# Mutations in an antibody Fv designed against an Aeromonas YodC family protein

Target, a YodC family protein from Aeromonas: MSNYSVGDVVRLKSGGPMMTVTGRNYDNNCVCAWFDQMKEFSAIYPDAALYSEAQVQAQVQAQAERDREEMRRLSASLNDY

Starting Fv (heavy H: and light L:, each numbered sequentially; target residues have no prefix): VH: EVQLVESGGGLVQPGGSLRLSCAASGFTFSSSMIHWVRQAPGKGLEWVASINLYNGNTYYADSVKGRFTISADTSKNTAYLQMNSLRAEDTAVYYCARSGSYYTSGLKFDYWGQGTLVTVSS VL: DIQMTQSPSSLSASVGDRVTITCRASQSILNFLAWYQQKPGKAPKLLIYSASTLESGVPSRFSGSRSGTDFTLTISSLQPEDFATYYCQQSLGTPPSFATFGQGTKVEIK

In silico complex, binder last:
């Protein structure tokens, strides 16, 4: 099952730059390309190794909420003293 | 040490059949792709067929589709090329070669066997 | 189909010469190009992948570069063991061809 189409923006689950899906190879893996300081990079990854742009944004939002909750707990703990 | 050893080549008449074997050792066979690449006398390299041993997918060049079948027996670390309906233009040295099942740096053939000669002649 | 066109078809060179072989893809293959060396009676040997990355154990006198769809293999100082035929190969692996080789460049002594 193909989760990504040409033009989709994705990132490796382990981190790294956002990449554009430019096509698929014979094994149905994503052909990905990106630029860093005007140099073009490319690699081929299976769908299972990638997050969509929406998934990356959701993770960023979830982390920001966890950070805010930690600050609230810290503030409450200091007030108890 | 990675090794690939082809066998099964020989002289065959047009319309005949041969089965080539590629015995592999020194790497995890089931997480690799195995490829057959042929070279006609005095000519360049031509990709023939591939099998991805991780997912079982097979691929064929148009010139051999319907006549050749690639397969493997992972318990024997051996890939096979069944060649049917052979033609004079199939005369070549047949190499087996390896790549990884995931080829993030592209499809590269990092290890090759010695080749086995197939001659198709009346 | 992606066609790979090598030039020259052959060249003659002396030990110590700088040798340049080119390969052009008929359409974009990004950096997915490999170079192979083949000596008479032997299987090809991978030299370079991803256009410019040397395979382990390959001498540093070999290098590869890319400009758009044009790719170059350079031998900075030709050695006796480098007289061979060299092939480029698109390594993208997309239909209709899984892999496509250039026609080869024979590097001869003299």
């Amino acid at each position: 099952m193909s989760n990504y189409s040409v033009g989709d923006v994705v990132r490796l689950k382990s981190g790294g730059p956002m990449m554009t899906v430019t096509g698929r190879n014979y094994d149905n893996n994503c052909v990905c390309a990106w630029f860093d300081q005007m140099k073009e990079f490319s690699a081929i990854y299976p769908d299972a190794a990638l997050y969509s742009e929406a998934q990356v944004q959701a993770q960023v939002q979830a982390q920001a909420e966890r950070d805010r909750e930690e600050m609230r707990r810290l503030s409450a703990s200091l007030n108890d003293y | 040490e990675v090794q690939l050893v082809e066998s099964g080549g020989g002289l065959v008449q047009p319309g005949g059949s041969l089965r080539l074997s590629c015995a592999a050792s020194g790497f995890t066979f089931s997480s690799s792709m195995i490829h057959w690449v042929r070279q006609a006398p005095g000519k360049g390299l031509e990709w023939v067929a591939s099998i991805n041993l991780y997912n079982g997918n097979t691929y064929y060049a148009d010139s051999v589709k319907g006549r050749f079948t690639i397969s493997a027996d992972t318990s024997k670390n051996t890939a096979y090329l069944q060649m049917n309906s052979l033609r004079a233009e199939d005369t070549a040295v047949y190499y087996c070669a390896r790549s990884g099942s995931y080829y993030t740096s592209g499809l590269k053939f990092d290890y090759w066997g010695q080749g086995t000669l197939v001659t198709v002649s009346s | 189909d992606i066609q790979m066109t090598q030039s020259p078809s052959s060249l003659s060179a002396s030990v110590g010469d700088r040798v340049t072989i080119t390969c052009r893809a008929s359409q974009s293959i990004l950096n997915f190009l490999a170079w192979y060396q083949q000596k008479p009676g032997k299987a090809p040997k991978l030299l370079i992948y991803s256009a410019s990355t040397l395979e382990s154990g390959v001498p540093s006198r070999f290098s590869g570069s890319r400009s758009g769809t044009d790719f170059t293999l350079t031998i900075s100082s030709l050695q006796p063991e480098d007289f061979a035929t060299y092939y480029c190969q698109q390594s993208l692996g997309t239909p209709p061809s899984f892999a496509t080789f250039g026609q080869g460049t024979k590097v001869e002594i003299k």

All structures and outcomes here are computed predictions, unverified by measurement.

## The contacts around Y26 and S42

Step 1. Should H:Y59->N/L:N31->H/L:F32->W/L:G93->L be made, recognition of the target is predicted to deteriorate. In the starting design, H:Y59 hydrogen-bonds to Y26 and D27, L:N31 to S42, and the L:G93 backbone to Y26, while L:F32 covers S42, A43 and I44. The variant cannot be placed reliably, so the cause is unresolved, and the starting design remains the incumbent.

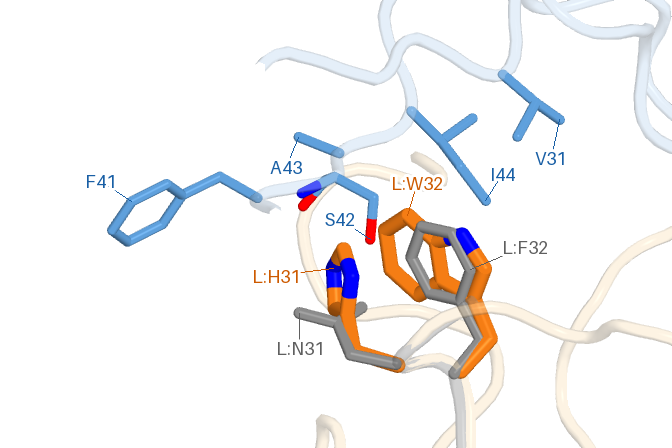
L:F32->W/L:N31->H laid onto the earlier pose near V31, S42, A43 and I44, with old side chains gray, new ones orange and target residues blue. Here and below, any dashes link polar atoms that lie close in one sampled model; the text follows the consensus of the predictions, so the two can differ.

Step 2. In the L:A99->P variant, predicted binding is stronger than in the incumbent. The alanine has no stable contact, whereas proline rests against Y26. H:N55 and H:N57 also gain hydrogen bonds to D27, and L:P95 reaches N25. Proline suits an aromatic neighbour and may also stiffen CDR-L3. The mutation is carried forward.

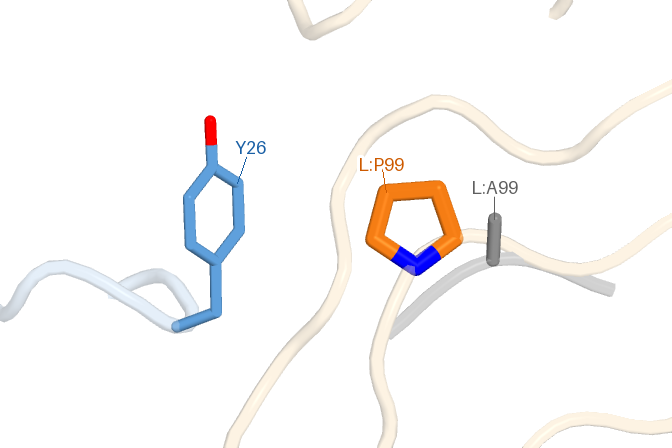
L:A99->P beside target Y26.

Step 3. Should the binder carry H:T104->S/L:L30->F/L:T53->N/L:S97->L, its affinity is expected to fall sharply. In the incumbent, H:T104 pairs with the I44 backbone and lies against Y45, L:L30 meets S42, L:S97 grazes Y26, and L:T53 has no regular partner. No dependable pose emerges to separate the four effects.

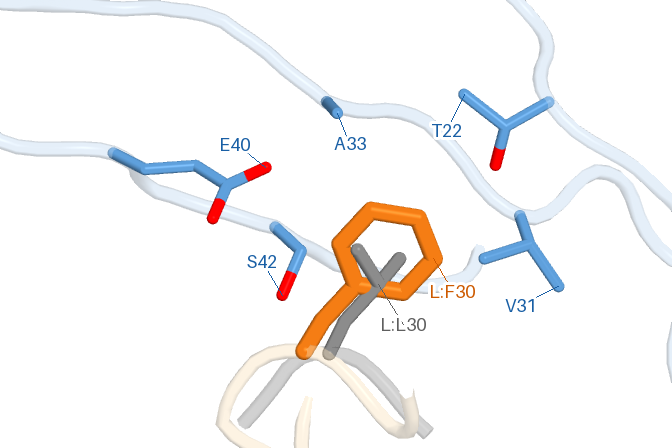
L:L30->F near target T22, V31, A33, E40 and S42.

Step 4. The interface for H:N52->S/H:Y59->F/H:G106->A/L:L30->Y is predicted to be worse than the incumbent's. H:N52 and H:Y59 both hydrogen-bond to D27, so shortening one and removing the other's hydroxyl may deprive that carboxylate of partners. The variant's placement is uncertain, however, and added bulk near I44 (H:106) or S42 (L:30) could also contribute.

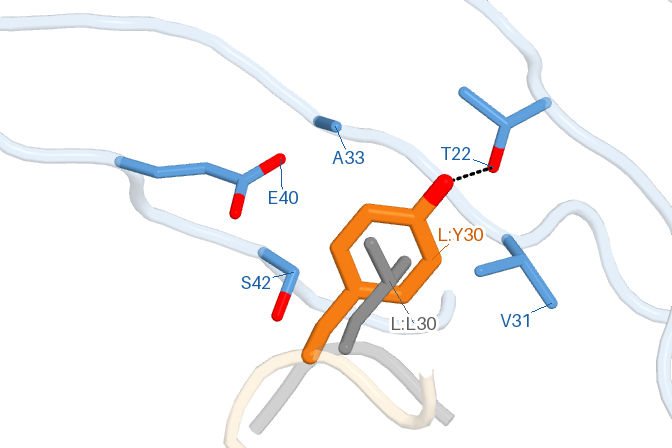
L:L30->Y near target T22, V31, A33, E40 and S42.

## CDR-L3, CDR-H3 and CDR-H1

Step 5. If the binder is given L:S91->N, it is expected to bind far worse. The serine makes no lasting target contact and the variant has no reliable pose, so contacts do not explain the loss. The larger amide may disturb the shape of CDR-L3.

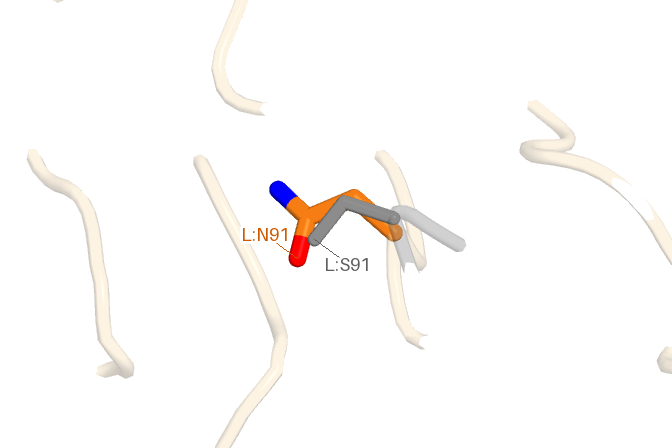
L:S91->N, with no target residue close enough to draw.

Step 6. With H:Y103->F/L:N31->Q/L:P95->H/L:F98->G, the modelled binder holds the target much less firmly. Beforehand, H:Y103 brushes Y26 and I44, and L:N31 brushes S42. L:P95 and L:F98 sit squarely against Y26, with the proline also meeting N25. Losing these two side chains plausibly uncovers Y26, though no trustworthy pose confirms it.

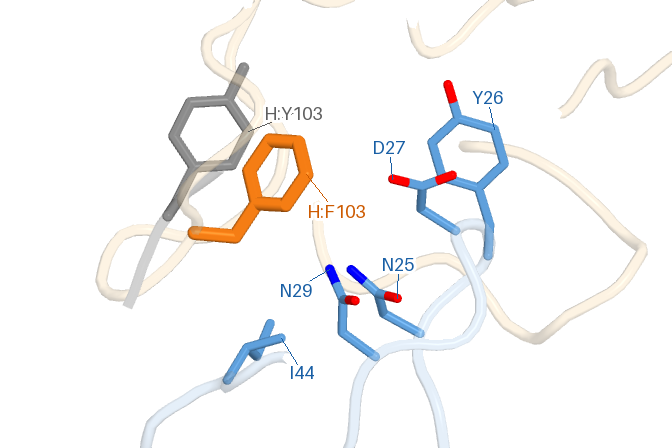
H:Y103->F near target N25, Y26, D27, N29 and I44.

Step 7. Should H:I34->M be made, predicted recognition deteriorates. The isoleucine has no consistent target contact, and the variant's position is unresolved. This site usually faces the core of the heavy domain, so the effect may be indirect.

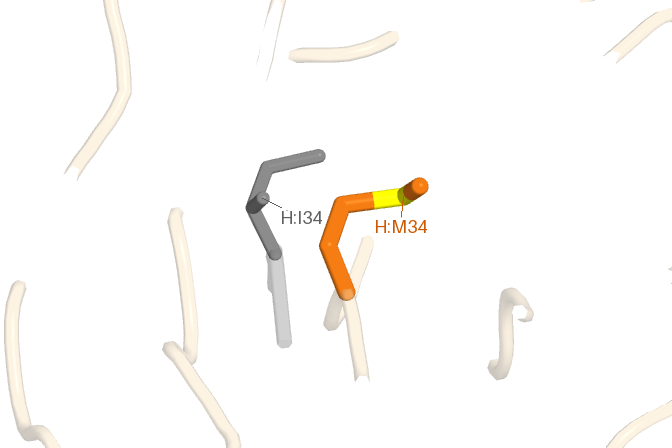
H:I34->M, with no target residue within drawing range.

Step 8. In the H:M33->A variant, computed binding is weaker than in the incumbent. Methionine only skims Y26, but alanine loses even that, and L:P99 also leaves Y26. New packing of H:Y59 against D27 evidently does not compensate. The long side chain may help organize the site around Y26.

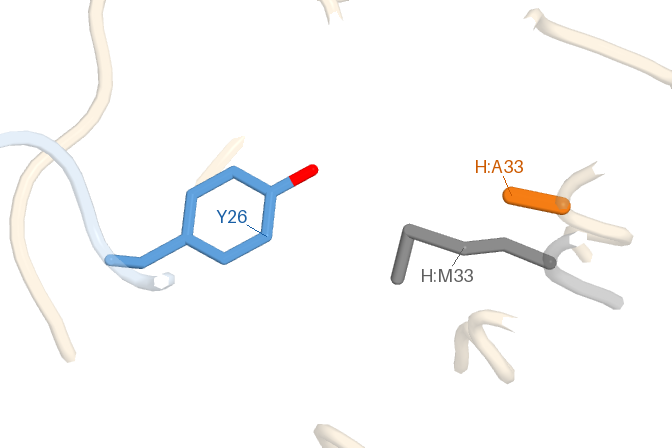
H:M33->A beside target Y26.

Step 9. Should the binder carry H:I34->M/H:Y102->F/L:S91->T/L:P96->D, its predicted affinity rises greatly. H:F102 keeps the tyrosine's contacts with Y45 and P46 and adds N29 and I44, perhaps because a ring without a hydroxyl settles more easily on this largely nonpolar patch. L:T91 lightly touches Y26, while H:34 and L:96 lack stable contacts before and after.

CDR-L3 also rearranges: L:L92 meets N25 and takes over the backbone hydrogen bond to Y26 from L:G93, and L:P95 moves from N25 and Y26 to R24. No single mutation can be credited. All four pass into the new incumbent, including H:I34->M, which is unfavorable alone.

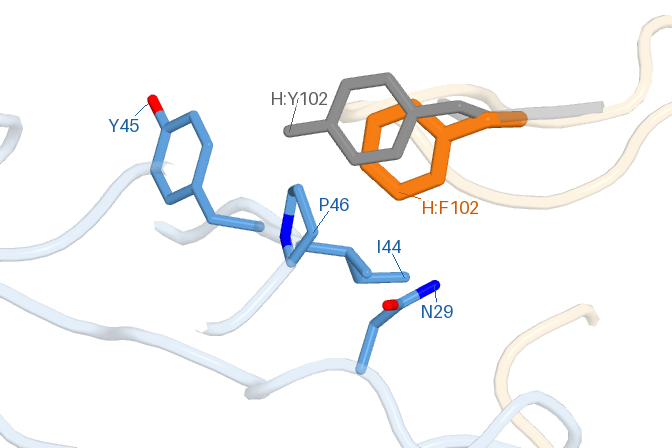
H:Y102->F beside target N29, I44, Y45 and P46.

## The I44 patch and the Y26–D27 loop

Step 10. The interface for H:G106->A is modelled as worse than the incumbent's. Glycine's faint contact with I44 disappears, H:F102 loses N29 and I44, and H:N52 loses its bond to D27, although H:Y103 gains Y45 and P46. CDR-H3 may need glycine's small size or backbone freedom to seat H:F102.

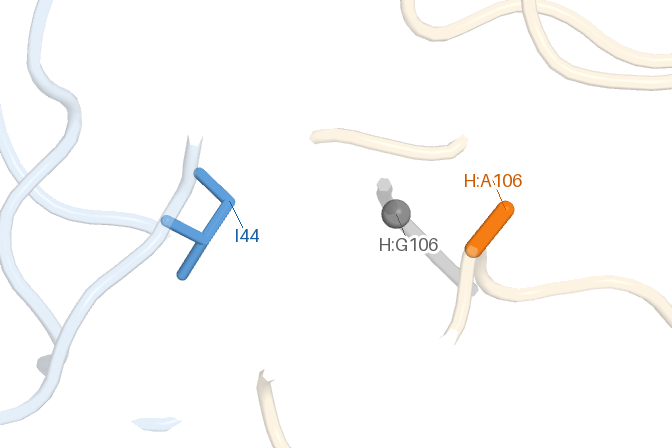
H:G106->A near target I44.

Step 11. If the binder is given H:Y59->E, it is predicted to bind far worse. Glutamate still lies against Y26 but lacks the tyrosine's hydrogen bond to D27, and the two negative charges probably repel. H:F102 also loses N29, I44 and Y45, while H:Y103 picks up I44 and L:P95 picks up N25.

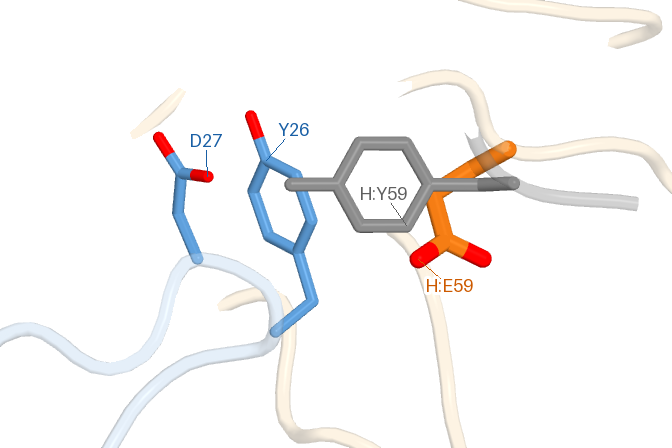
H:Y59->E beside target Y26 and D27.

Step 12. With H:Y59->G/L:N31->Y/L:T94->L/L:P99->I, the binder is expected to hold the target much less firmly. The replaced residues supply hydrogen bonds to D27 (H:Y59) and S42 (L:N31), packing against Y26 (H:Y59 and L:P99), and glancing contact with R24 to Y26 (L:T94). Glycine cannot stand in for the tyrosine side chain, but without a credible pose the cause stays open.

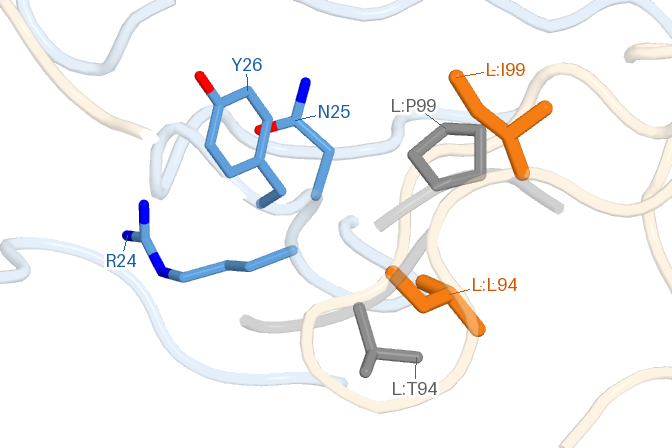
L:T94->L/L:P99->I near target R24, N25 and Y26.

Step 13. Should H:L107->G/L:T91->S/L:T94->S/L:P99->G be made, computed recognition deteriorates severely. Both serines keep the threonines' marginal contacts, but both glycines give up packing against Y26, and H:F102 loses I44, Y45 and P46. Less nonpolar surface around Y26 and looser loops are plausible causes.

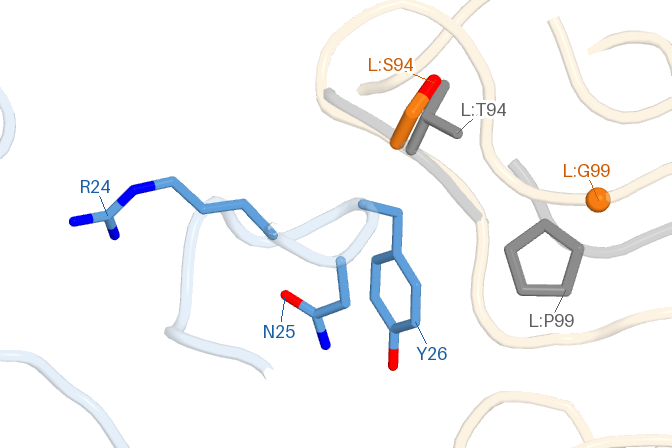
L:T94->S/L:P99->G near target R24, N25 and Y26.

## The target strands and the R24–Y26 edge

Step 14. In the H:M33->A/H:F102->Y/H:L107->D/L:L30->F variant, predicted binding is about as strong as in the incumbent, which is retained. H:A33 loses Y26, and H:Y102 loses N29, I44, Y45 and P46. In exchange, H:D107 keeps the packing against Y26 and adds a hydrogen bond to it, and the larger L:F30 extends from S42 across T22, V31, A33 and E40. H:Y103 replaces H:T104 at I44 and Y45, and L:L92 leaves N25. Gains and losses appear to cancel.

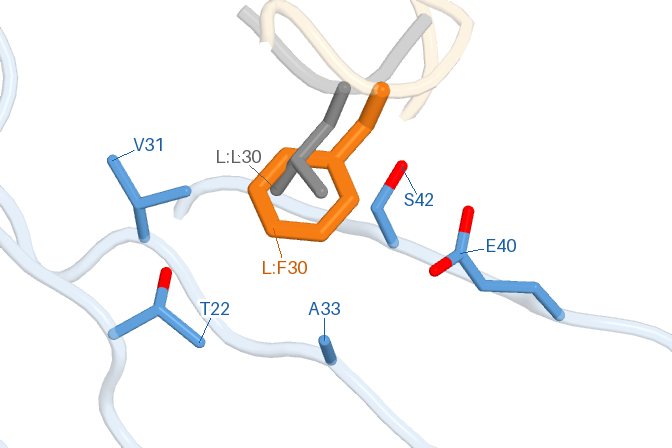
L:L30->F beside target T22, V31, A33, E40 and S42.

Step 15. Should the binder carry H:F102->W/L:T91->N/L:L92->M/L:T94->D, its modelled affinity falls steeply. In the incumbent, H:F102 and L:L92 both press on I44 and nearby residues, whereas the threonines make only slight contact. The new contacts cannot be determined. Asparagine at L:91 is a suspect, given step 5, but is not isolated here.

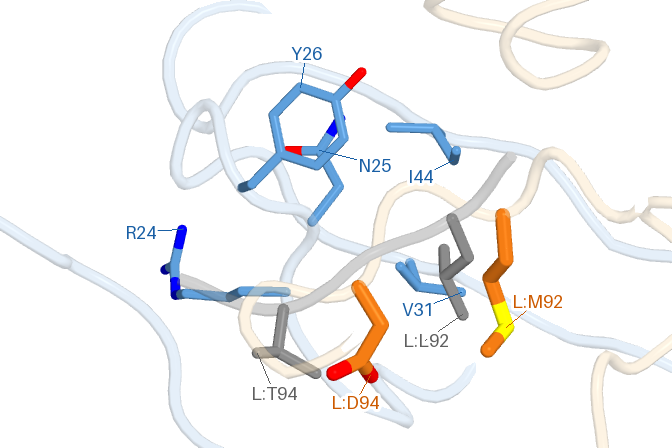
L:L92->M/L:T94->D near target R24, N25, Y26, V31 and I44.

Step 16. The interface for L:T94->S is predicted to be about equal to the incumbent's, and the mutation is not adopted. Both residues just graze R24, N25 and Y26, which suggests that the threonine methyl contributes little and that the loss in step 13 stems mainly from the other mutations.

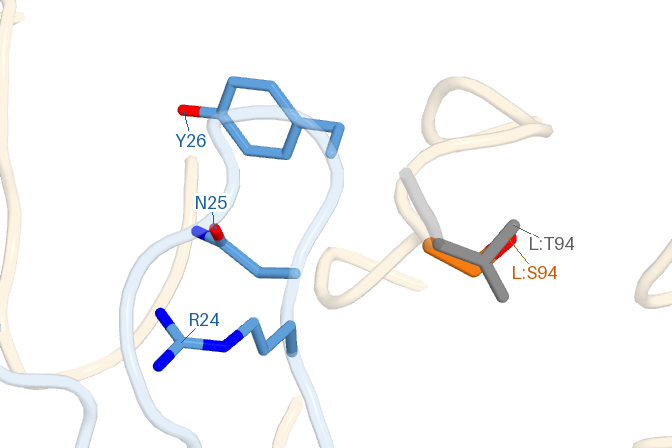
L:T94->S near target R24, N25 and Y26.

Step 17. If the binder is given H:N55->K/L:F32->K/L:L92->H/L:F98->M, it is expected to bind far worse. The original H:N55 hydrogen-bonds to D27, L:F98 lines Y26, and L:F32 and L:L92 together cover a surface that includes V31, A43 and I44. Lysine and histidine probably suit that nonpolar surface poorly, although the variant yields no convincing pose.

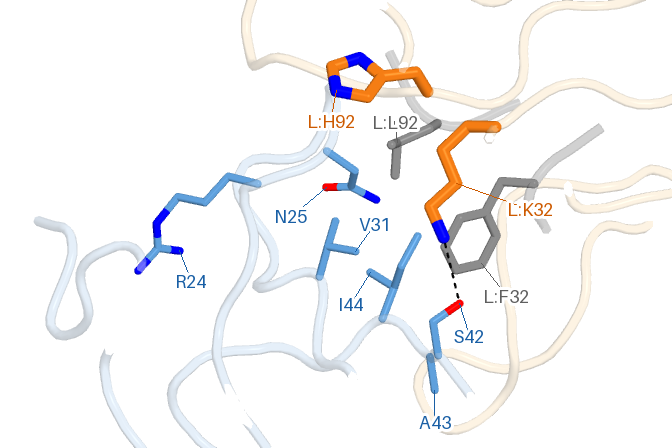
L:F32->K/L:L92->H near target R24, N25, V31, S42, A43 and I44.

Step 18. With H:M33->L/H:L107->W/L:N31->S/L:P95->Q, the binder is predicted to hold the target much less firmly. H:W107 adds a hydrogen bond to Y26, L:Q95 moves from R24 to Y26, and L:F32 gains V31. However, H:L33 scarcely reaches Y26, L:S31 lacks the hydrogen bond to S42, H:F102 loses N29 and I44, and L:L92 loses N25. Crowding around Y26 may displace these contacts.

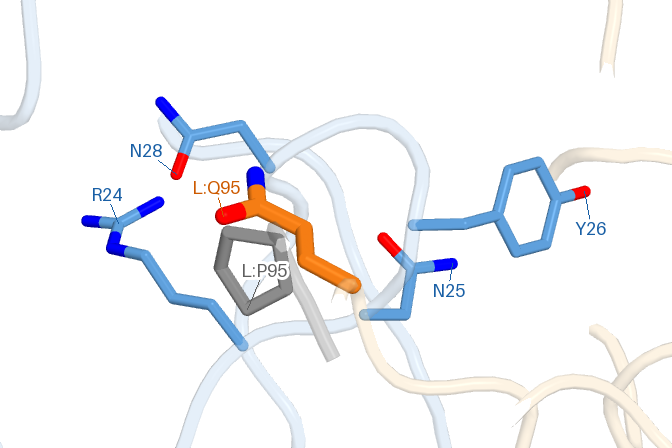
L:P95->Q near target R24, N25, Y26 and N28.

## The whole interface

The best design is that of step 9, which carries H:I34->M/H:Y102->F/L:S91->T/L:P96->D/L:A99->P. It is predicted to bind far better than the start, with moderate confidence in the modelled interface.

Final sequence: VH: EVQLVESGGGLVQPGGSLRLSCAASGFTFSSSMMHWVRQAPGKGLEWVASINLYNGNTYYADSVKGRFTISADTSKNTAYLQMNSLRAEDTAVYYCARSGSFYTSGLKFDYWGQGTLVTVSS VL: DIQMTQSPSSLSASVGDRVTITCRASQSILNFLAWYQQKPGKAPKLLIYSASTLESGVPSRFSGSRSGTDFTLTISSLQPEDFATYYCQQTLGTPDSFPTFGQGTKVEIK

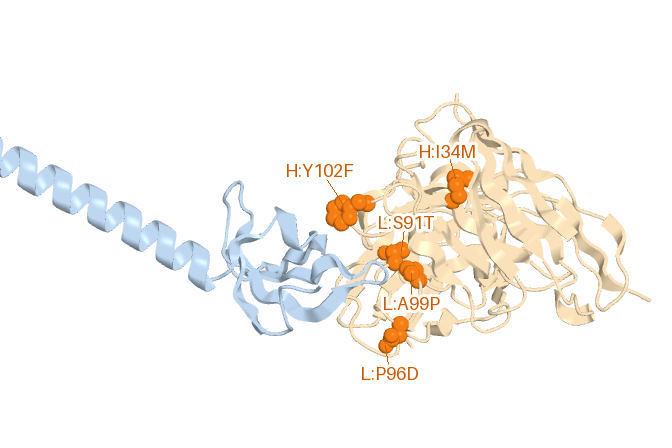
The final complex, with the target pale blue, the binder pale orange and side chains that differ from the start as orange spheres.

The predictions favor a binder that surrounds Y26 with nonpolar and aromatic side chains (H:M33, H:Y59, H:L107, L:F98 and L:P99), of which the proline is shown to help on its own. D27 is served by neutral hydrogen-bond donors: H:N52, H:N55, H:N57 and H:Y59. Around I44, the favored design places hydrophobic H:F102, L:F32 and L:L92, with glycine at H:106. Backbone hydrogen bonds from H:T104 to I44 and L:L92 to Y26, the L:N31 bond to S42, and a salt bridge from L:R66 to E40 add polar anchors.

The predictions disfavor glutamate at H:59, asparagine at L:91, and alanine introduced alone at H:33 or H:106. On the less direct evidence of combined mutations, they also argue against glycine in place of the side chains lining Y26, and against polar replacements at L:32 and L:92. Serine and threonine appear interchangeable at L:94.